# Shaping a minibinder for a DUF1877 family protein

The target is a DUF1877 family protein from Streptomycetaceae, or possibly one domain of it. Its site spans helices, strands and loops, mixing hydrophobic and charged side chains.

Target sequence: MSVSFFWRRTSADTISSLSPQELLALVPYWQEQQDVWDAGLVMGVTFHCSVLDRVLGAACADQSAAELAVYGGEPRRDLWTSPDGEVKEYTVVTVLTPESVAAVAEALSEAPYEPWSLADPRRVAEVVSELGFSTEWDDEWARSVIDDLHRLRAFYGTAAKAGDAMVKYLSY

Starting minibinder, 83 residues: SFISELYRYYYEIIAVPAVTGDKESAYKLISKIEDEDVRDILKEAFDKALEENGGEATDENFKDIARDFLIYAEDLAEEYLKQ

Computed backbone of the complex, before any changes:
């Protein structure tokens, strides 16, 4: 089963005026809408998303901002009809206001470099083990996680400078 | 906040077992949650999702279990917040 997580930069007006399905349509998958990717409007990660969430929760001094960086945010919900005809409500995407994006960007910029930039494999390996991954941790995993942490810090920094809101989507 | 913390657990509980293939790890992750109310909500949601999908998590049905889990967890969380 493939798991991916995406961040899509957008405007405050967009997150307040579009439906949940219209917001989802702004988030391209890996080989979609290359112009959007090339413009720097989207970031994506593969299976590491829970590792990133855990590391940021441990690294950031501002816990309320750290909670928003990956999984947190305001849900945007739509209806789903089950095979037996029951109608249920589900979260399509989560969003962040420009104010929340700025708070996350500041928290990420203030985090100590050592957990992020020094690639301390023991810290990341502990998170991986706590999450229950069955594969042995290796240097490629450690570097991929560290690279994604650096990418995310830069991505949020750019979004905050632009005054952007954010749409976030877990693909599974 | 409470709701933001719940969403962090929602997605972790689905994403990690999906990657590892160890579907029982969902219960291990839930059991480690210190907040009793959050833990109880998420356990009830996962129990319901599993029951609705034949009582056993497999590679073939885990996407359906994940969908139902998230729906049930959101419903239970909303009921909790109305108290």
């Amino acid at each position: 089963m493939s798991v991916s997580f995406f961040w899509r930069r957008t405007s405050a007006d967009t997150i307040s005026s579009l439906s949940p399905q219209e917001l989802l349509a702004l988030v391209p998958y890996w080989q979609e809408q290359q112009d959007v990717w090339d413009a720097g409007l989207v970031m994506g990660v593969t299976f590491h998303c829970s590792v990133l969430d855990r590391v940021l929760g441990a690294a950031c001094a501002d816990q309320s901002a750290a909670e928003l960086a990956v999984y947190g945010g305001e849900p945007r919900r739509d209806l789903w009809t089950s095979p037996d005809g029951e109608v249920k409500e589900y979260t399509v995407v989560t969003v962040l206001t420009p104010e929340s994006v700025a708070a996350v960007a500041e928290a990420l910029s203030e985090a100590p470099y050592e957990p992020w930039s020094l690639a301390d494999p023991r810290r990341v390996a502990e998170v991986v083990s706590e999450l229950g991954f069955s594969t042995e941790w290796d240097d490629e995993w450690a570097r991929s996680v560290i690279d994604d942490l650096h990418r995310l810090r830069a991505f949020y920094g750019t979004a905050a400078k632009a005054g952007d809101a954010m749409v976030k989507y877990l693909s599974y | 906040s409470f709701i933001s913390e719940l969403y962090r657990y929602y997605y972790e509980i689905i994403a990690v077992p999906a990657v590892t293939g160890d579907k029982e790890s969902a219960y291990k992750l839930i059991s480690k949650i210190e907040d009793e109310d959050v833990r109880d909500i998420l356990k009830e949601a996962f129990d319901k999702a599993l029951e609705e999908n034949g009582g056993e998590a497999t590679d073939e049905n885990f996407k359906d279990i994940a969908r139902d889990f998230l729906i049930y967890a959101e419903d239970l969380a909303e009921e909790y917040l109305k108290q």

Every structure here, and every gain or loss, is a computational estimate rather than a measurement. Each round mutates the running best, and its mutations carry forward only if the round is favorable. Residues belong to the binder unless marked as the target's.

## Helix 1 and its neighbors

Q: What does Y7H/D22K/S25N do?

A: Y7, in helix 1, rests on target P75 and hydrogen-bonds to target R77. Loop residue D22 and helix 2's S25 have no lasting contacts. The round is computed to be favorable and becomes the running best. H7 lies against target P75 and T91, N25 grazes target L131 and G132, and K22 stays clear. No single mutation can take the credit.

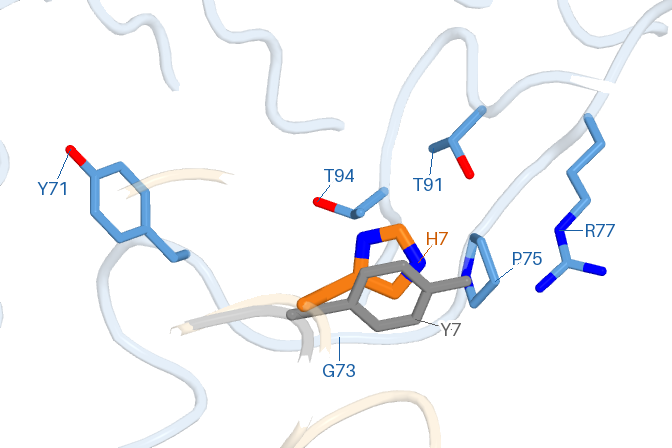
Y7H near target P75, R77 and T91, with the old side chain gray, the new one orange and target residues blue. Dashes in these pictures mark polar contacts in a single prediction; a bond that most other predictions lack is treated as absent in the text.

Q: How does S4Q/A18K/I65F fare?

A: S4 hydrogen-bonds to the backbone of target G73, A18 meets target M1, and helix 4's I65 has no steady partner. Computed to be strongly favorable, this becomes the running best. Q4 and K18 only brush the target and F65 stays clear, while I14, F62 and R67 gain target L170, Y172 and Y90, respectively. The benefit may come indirectly, through altered seating.

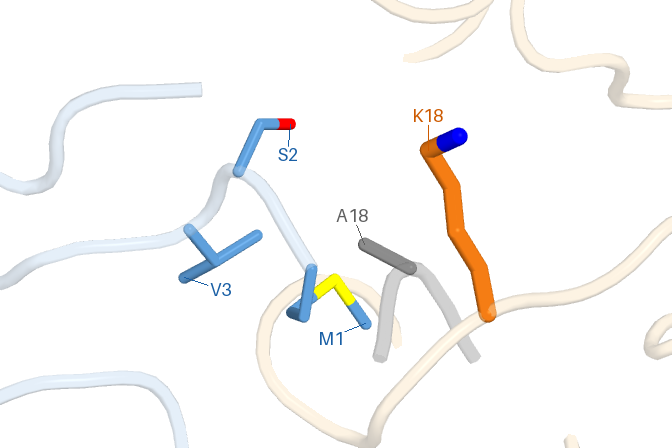
A18K beside target M1, S2 and V3.

Q: What follows from R8E/L29M/E74Q?

A: R8 and E74 form salt bridges with target D53 and R77, respectively, and L29 leans on target L131. The result is computed to be strongly unfavorable. The binder cannot be placed reliably, plausibly because one bridging charge is reversed and the other removed.

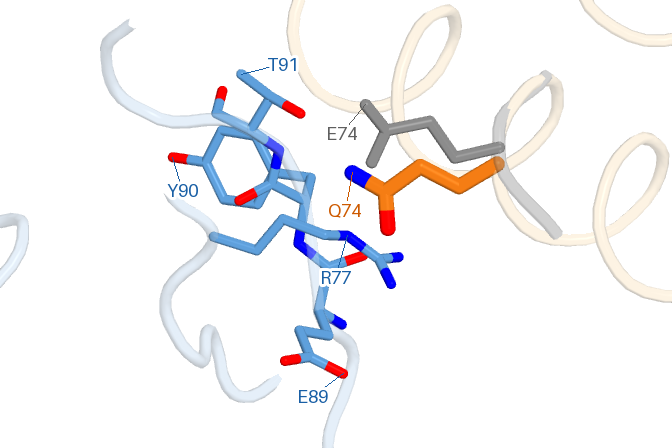
E74Q overlaid on the earlier pose, near target R77, Y90 and T91.

Q: What about Y11N/V16Y/R67E?

A: Y11 sits against target Y71 and L170, V16 against target F133, and R67 against target W80 and Y90. This set is computed to be strongly unfavorable. No dependable pose emerges, so lost aromatic packing at position 11 and crowding at 16 are only possibilities.

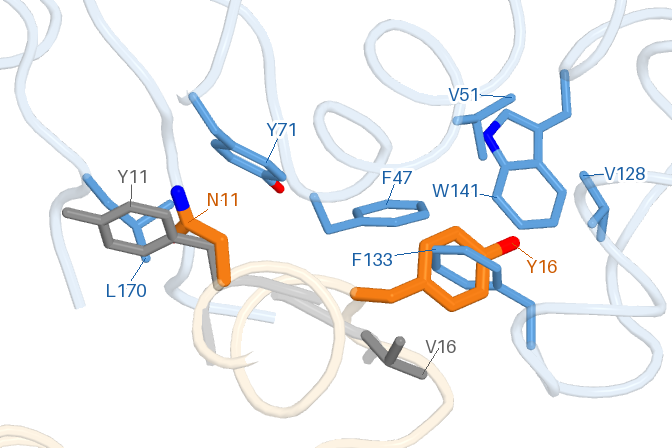
V16Y/Y11N overlaid on the earlier pose, near target Y71, F133 and L170.

Q: What is the effect of R8F/P17F/K63I?

A: R8 pairs with target D53, P17 touches target F47 and F133, and K63 meets target Y172. The change is computed to be unfavorable. F8 lies against target D53, E67 and Y71, F17 loses contact, and I63 keeps little. An uncharged ring probably suits those acids less well than arginine.

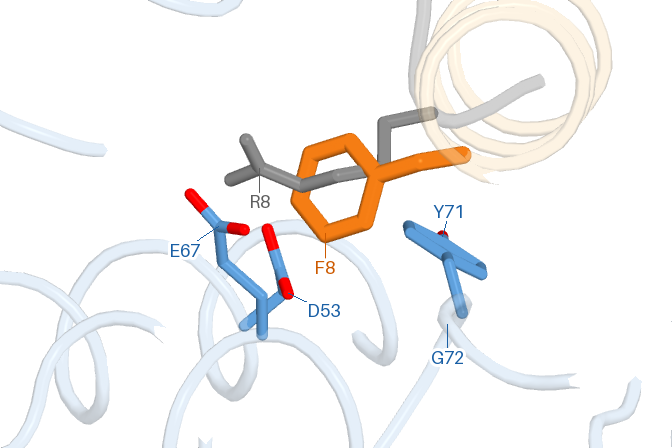
R8F among target D53, E67 and Y71.

## The target's strands and central helix

Q: How does H7L/N25W/E74H compare?

A: H7 touches target P75, N25 grazes target G132, and E74 engages target R77, Y90 and T91. Together the mutations are computed to be unfavorable. L7 keeps its partner and W25 covers target S129 and G132. H74 retains hydrogen bonding but loses the salt bridge, which may outweigh the added packing.

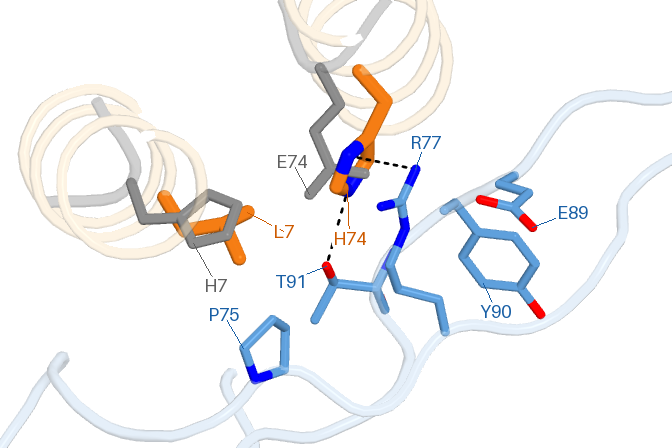
E74H/H7L near target P75, R77 and T91.

Q: What comes of A15L/F62D/K63E?

A: A15 lightly touches a mostly hydrophobic target patch including V3, C49 and F133, while F62 and K63 meet target Y172. This round is computed to be unfavorable. L15 presses on target V3 and F133, D62 keeps its contact, and E63 nearly lets go. Crowding at 15, or acids near the target's C-terminus, could be responsible.

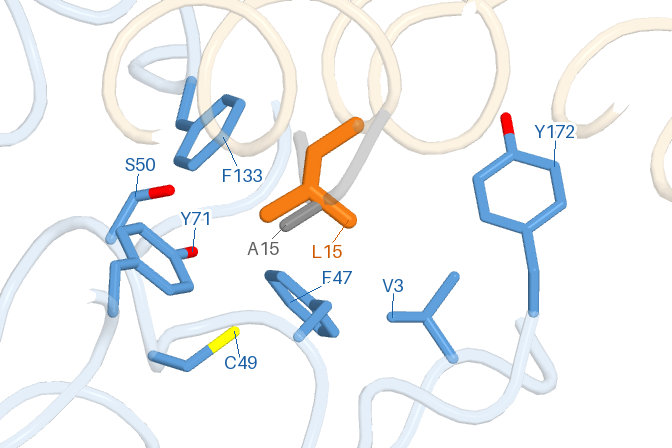
A15L among target V3, F47, C49 and F133.

Q: What does E12D/A15V/R67K do?

A: E12 forms a salt bridge with target R54 and touches target L131. A15 faces its hydrophobic patch, and R67 meets target W80 and Y90. The trio is computed to be unfavorable. D12 keeps the bridge but trades target L131 for a hydrogen bond to target S50. V15 reaches target C49 and L170, and K67 keeps arginine's partners. The shorter acid or bulkier valine may fit less well.

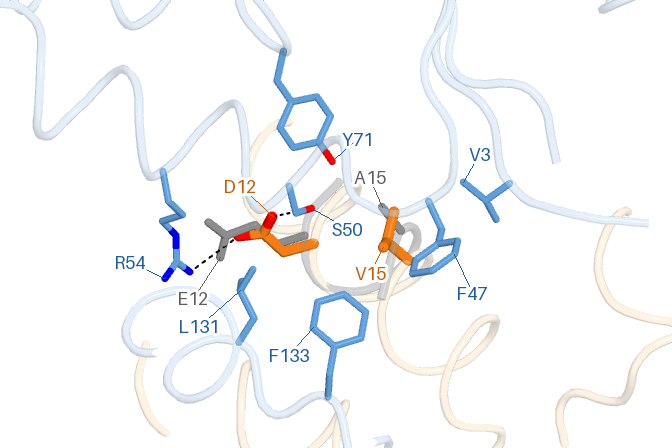
E12D/A15V near target S50, R54 and L131.

Q: How does L29W/R67K/E78Y turn out?

A: L29 touches target L131, R67 lies along target W80 and Y90, and E78 pairs with target R77. The outcome is computed to be unfavorable. W29 adds target E130 and K67 keeps the same neighbors, but Y78 merely rests against target R77. Losing that salt bridge, and R8's with target D53, may be the cost.

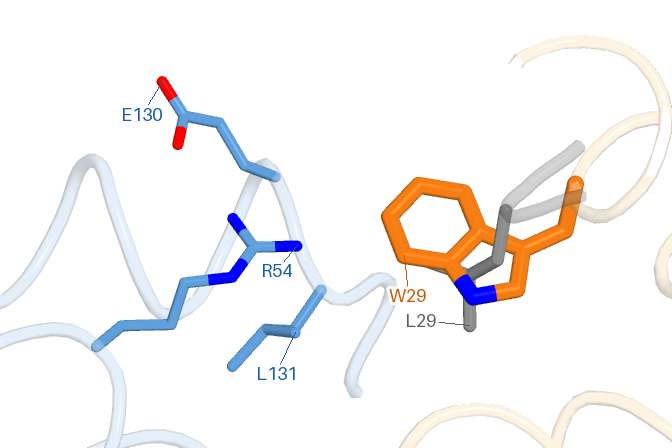
L29W beside target R54, E130 and L131.

## The target's chain ends and adjoining surface

Q: What happens with Q4M/K18Y/N25S?

A: Q4, K18 and N25 skim target G73, S2 and G132, respectively. Replacing them is computed to be strongly unfavorable. M4 settles on target G73, Y18 hydrogen-bonds to the backbone of target M1 and S2, and S25 disengages. These mostly richer contacts do not explain the drop.

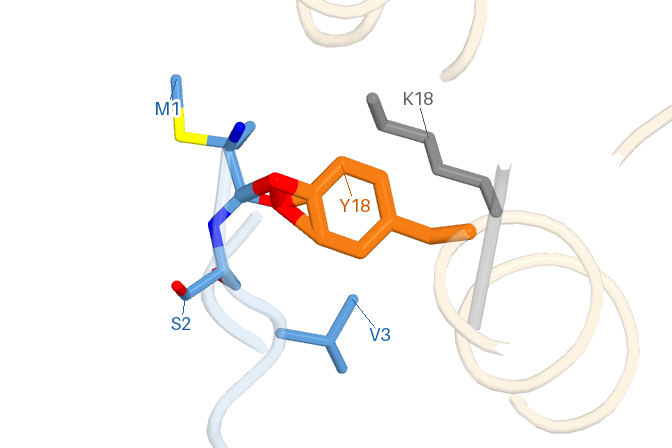
K18Y beside target M1, S2 and V3.

Q: And E12N/K32Y/F62V?

A: E12 engages target R54 and L131, K32 brushes target E130, and F62 meets target Y172. The combination is computed to be strongly unfavorable. Its placement is uncertain, though losing the charge opposite target R54 is a plausible contributor.

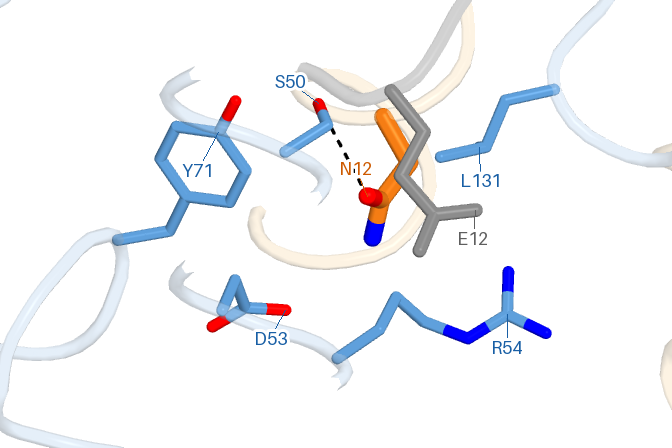
E12N near target D53, R54 and L131.

Q: Where does H7F/A66F/D75Y lead?

A: H7 rests on target P75 and A66 on target Y172, while D75 grazes target K88. These mutations are computed to be strongly unfavorable. Both phenylalanines keep the old partners, and Y75 has none. The contacts give no clear cause, although position 66 may lack room for a ring.

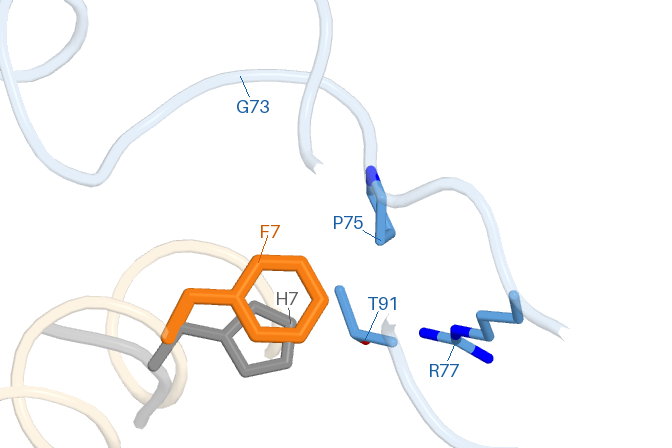
H7F near target P75, R77 and T91.

Q: What results from Y9D/I14L/L70V?

A: Y9 skims target R54, I14 touches target L170 and Y172, and L70 touches target Y90 and T91. The round is computed to be unfavorable. D9 makes no lasting contact, L14 keeps its partners, and V70 retains only target Y90. Aspartate and valine are also poorer helix formers, which might contribute.

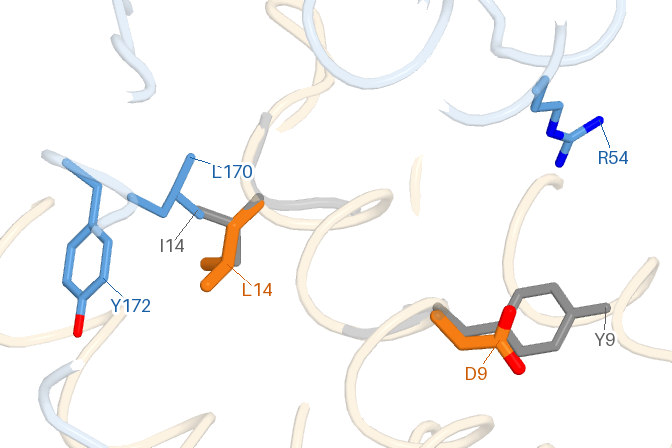
I14L/Y9D near target R54, L170 and Y172.

## The target's flanking loops

Q: How does I3M/H7Y/P17L fare?

A: I3 has no steady partner, H7 meets target P75, and P17 touches target F47 and F133. The set is computed to be favorable and becomes the running best. The restored Y7 contacts target P75 and V92, Q4 settles against target G73 and E74, and M3 and L17 stay clear. Removing proline may relax helix 1, but P17F belonged to an unfavorable round, so the cause remains open.

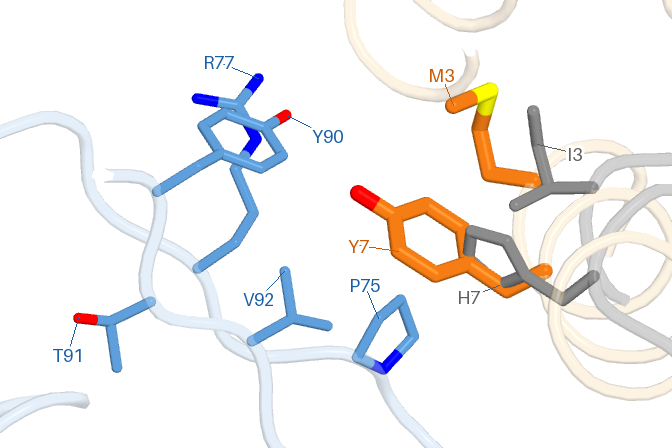
H7Y/I3M near target P75, R77 and V92.

Q: What does V16A/N25Y/L29V do?

A: V16 and L29 both touch target L131, and N25 now hydrogen-bonds to the backbone of target G132. The change is computed to be strongly unfavorable. A16 keeps contact, V29 scarcely reaches, and Y25 touches without the hydrogen bond. Together they probably loosen the hold on this region.

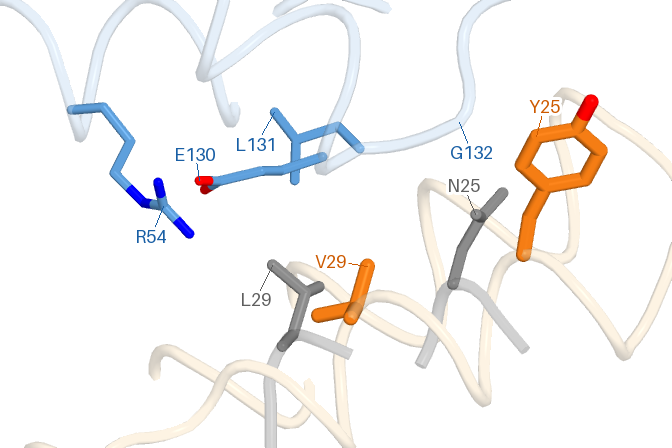
N25Y/L29V beside target E130, L131 and G132.

Q: What about Q4R/N25G/R67K?

A: Q4 lies on target G73 and E74, while N25 and R67 hydrogen-bond to the target backbone at G132 and K88, respectively. This round is computed to be strongly unfavorable. R4 gains a salt bridge with target E67, G25 disengages, and K67 meets target W80 and Y90. The lost backbone bonds may matter more than the new bridge.

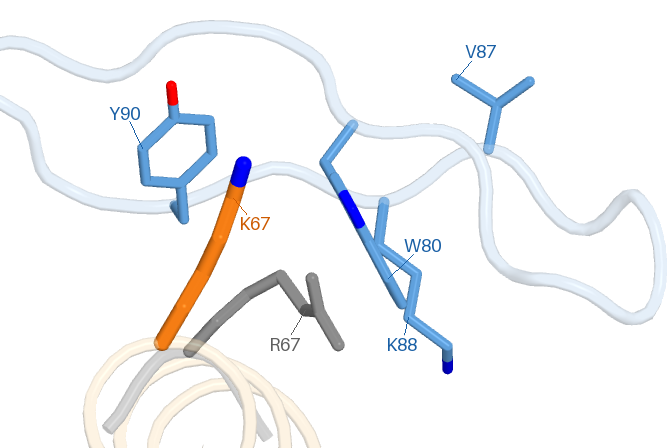
R67K near target W80, K88 and Y90.

Q: What follows from R8L/V19W/L70F?

A: R8 now pairs with target E67, V19 nestles among target V3, F47 and F133, and L70 meets target Y90. The result is computed to be strongly unfavorable. No reliable arrangement emerges, perhaps because leucine removes the charge and tryptophan overfills the space.

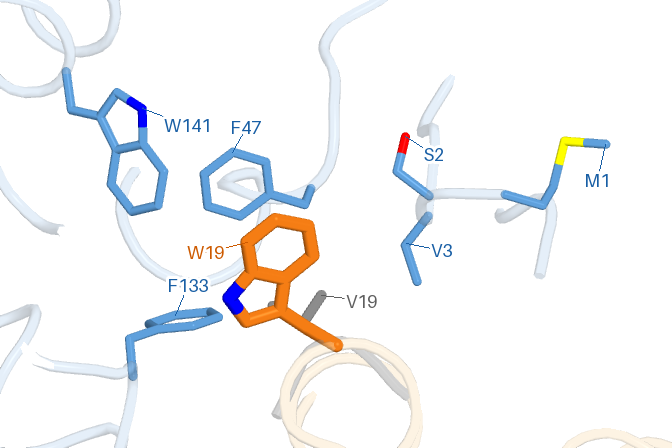
V19W near target V3, F47 and F133.

## The whole interface

The overall best comes from the I3M/H7Y/P17L round. Relative to the start it carries I3M/S4Q/P17L/A18K/D22K/S25N/I65F, with position 7 back to tyrosine. That set is computed to be strongly favorable, and the interface is predicted with confidence.

Final sequence: SFMQELYRYYYEIIAVLKVTGKKENAYKLISKIEDEDVRDILKEAFDKALEENGGEATDENFKDFARDFLIYAEDLAEEYLKQ

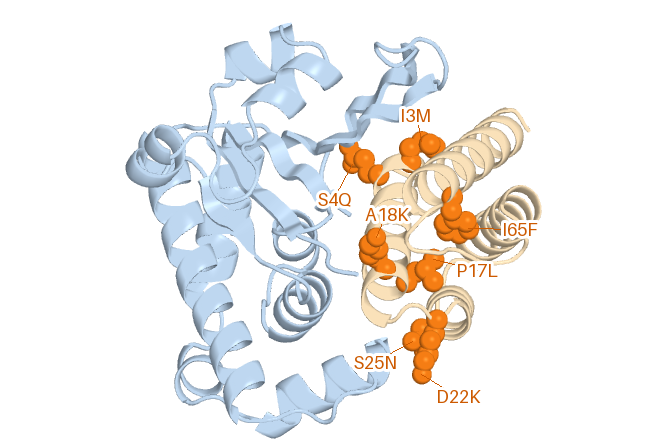
The final complex, with the target pale blue, the binder pale orange and side chains that differ from the start as orange spheres.

Because the mutations come in groups, preferences at single positions are inferences. The predictions favor a hydrophobic face on helix 1: Y7 on target P75 and V92, Y11 on target Y71 and L170, a small A15, and compact valines at 16 and 19 toward target L131 and F133. In helix 2, they favor N25 bonding to the target backbone and L29 covering target L131. In helix 4, they favor F62 and a small A66 at target Y172, with R67 and L70 along target Y90.

Around this packing, the predictions favor matched charges: R8 near target D53 or E67, E12 opposite target R54, and E74 opposite target R77. They disfavor designs that remove those charges, enlarge positions 15, 19 or 66, or give up salt bridges and backbone hydrogen bonds for extra aromatic contact.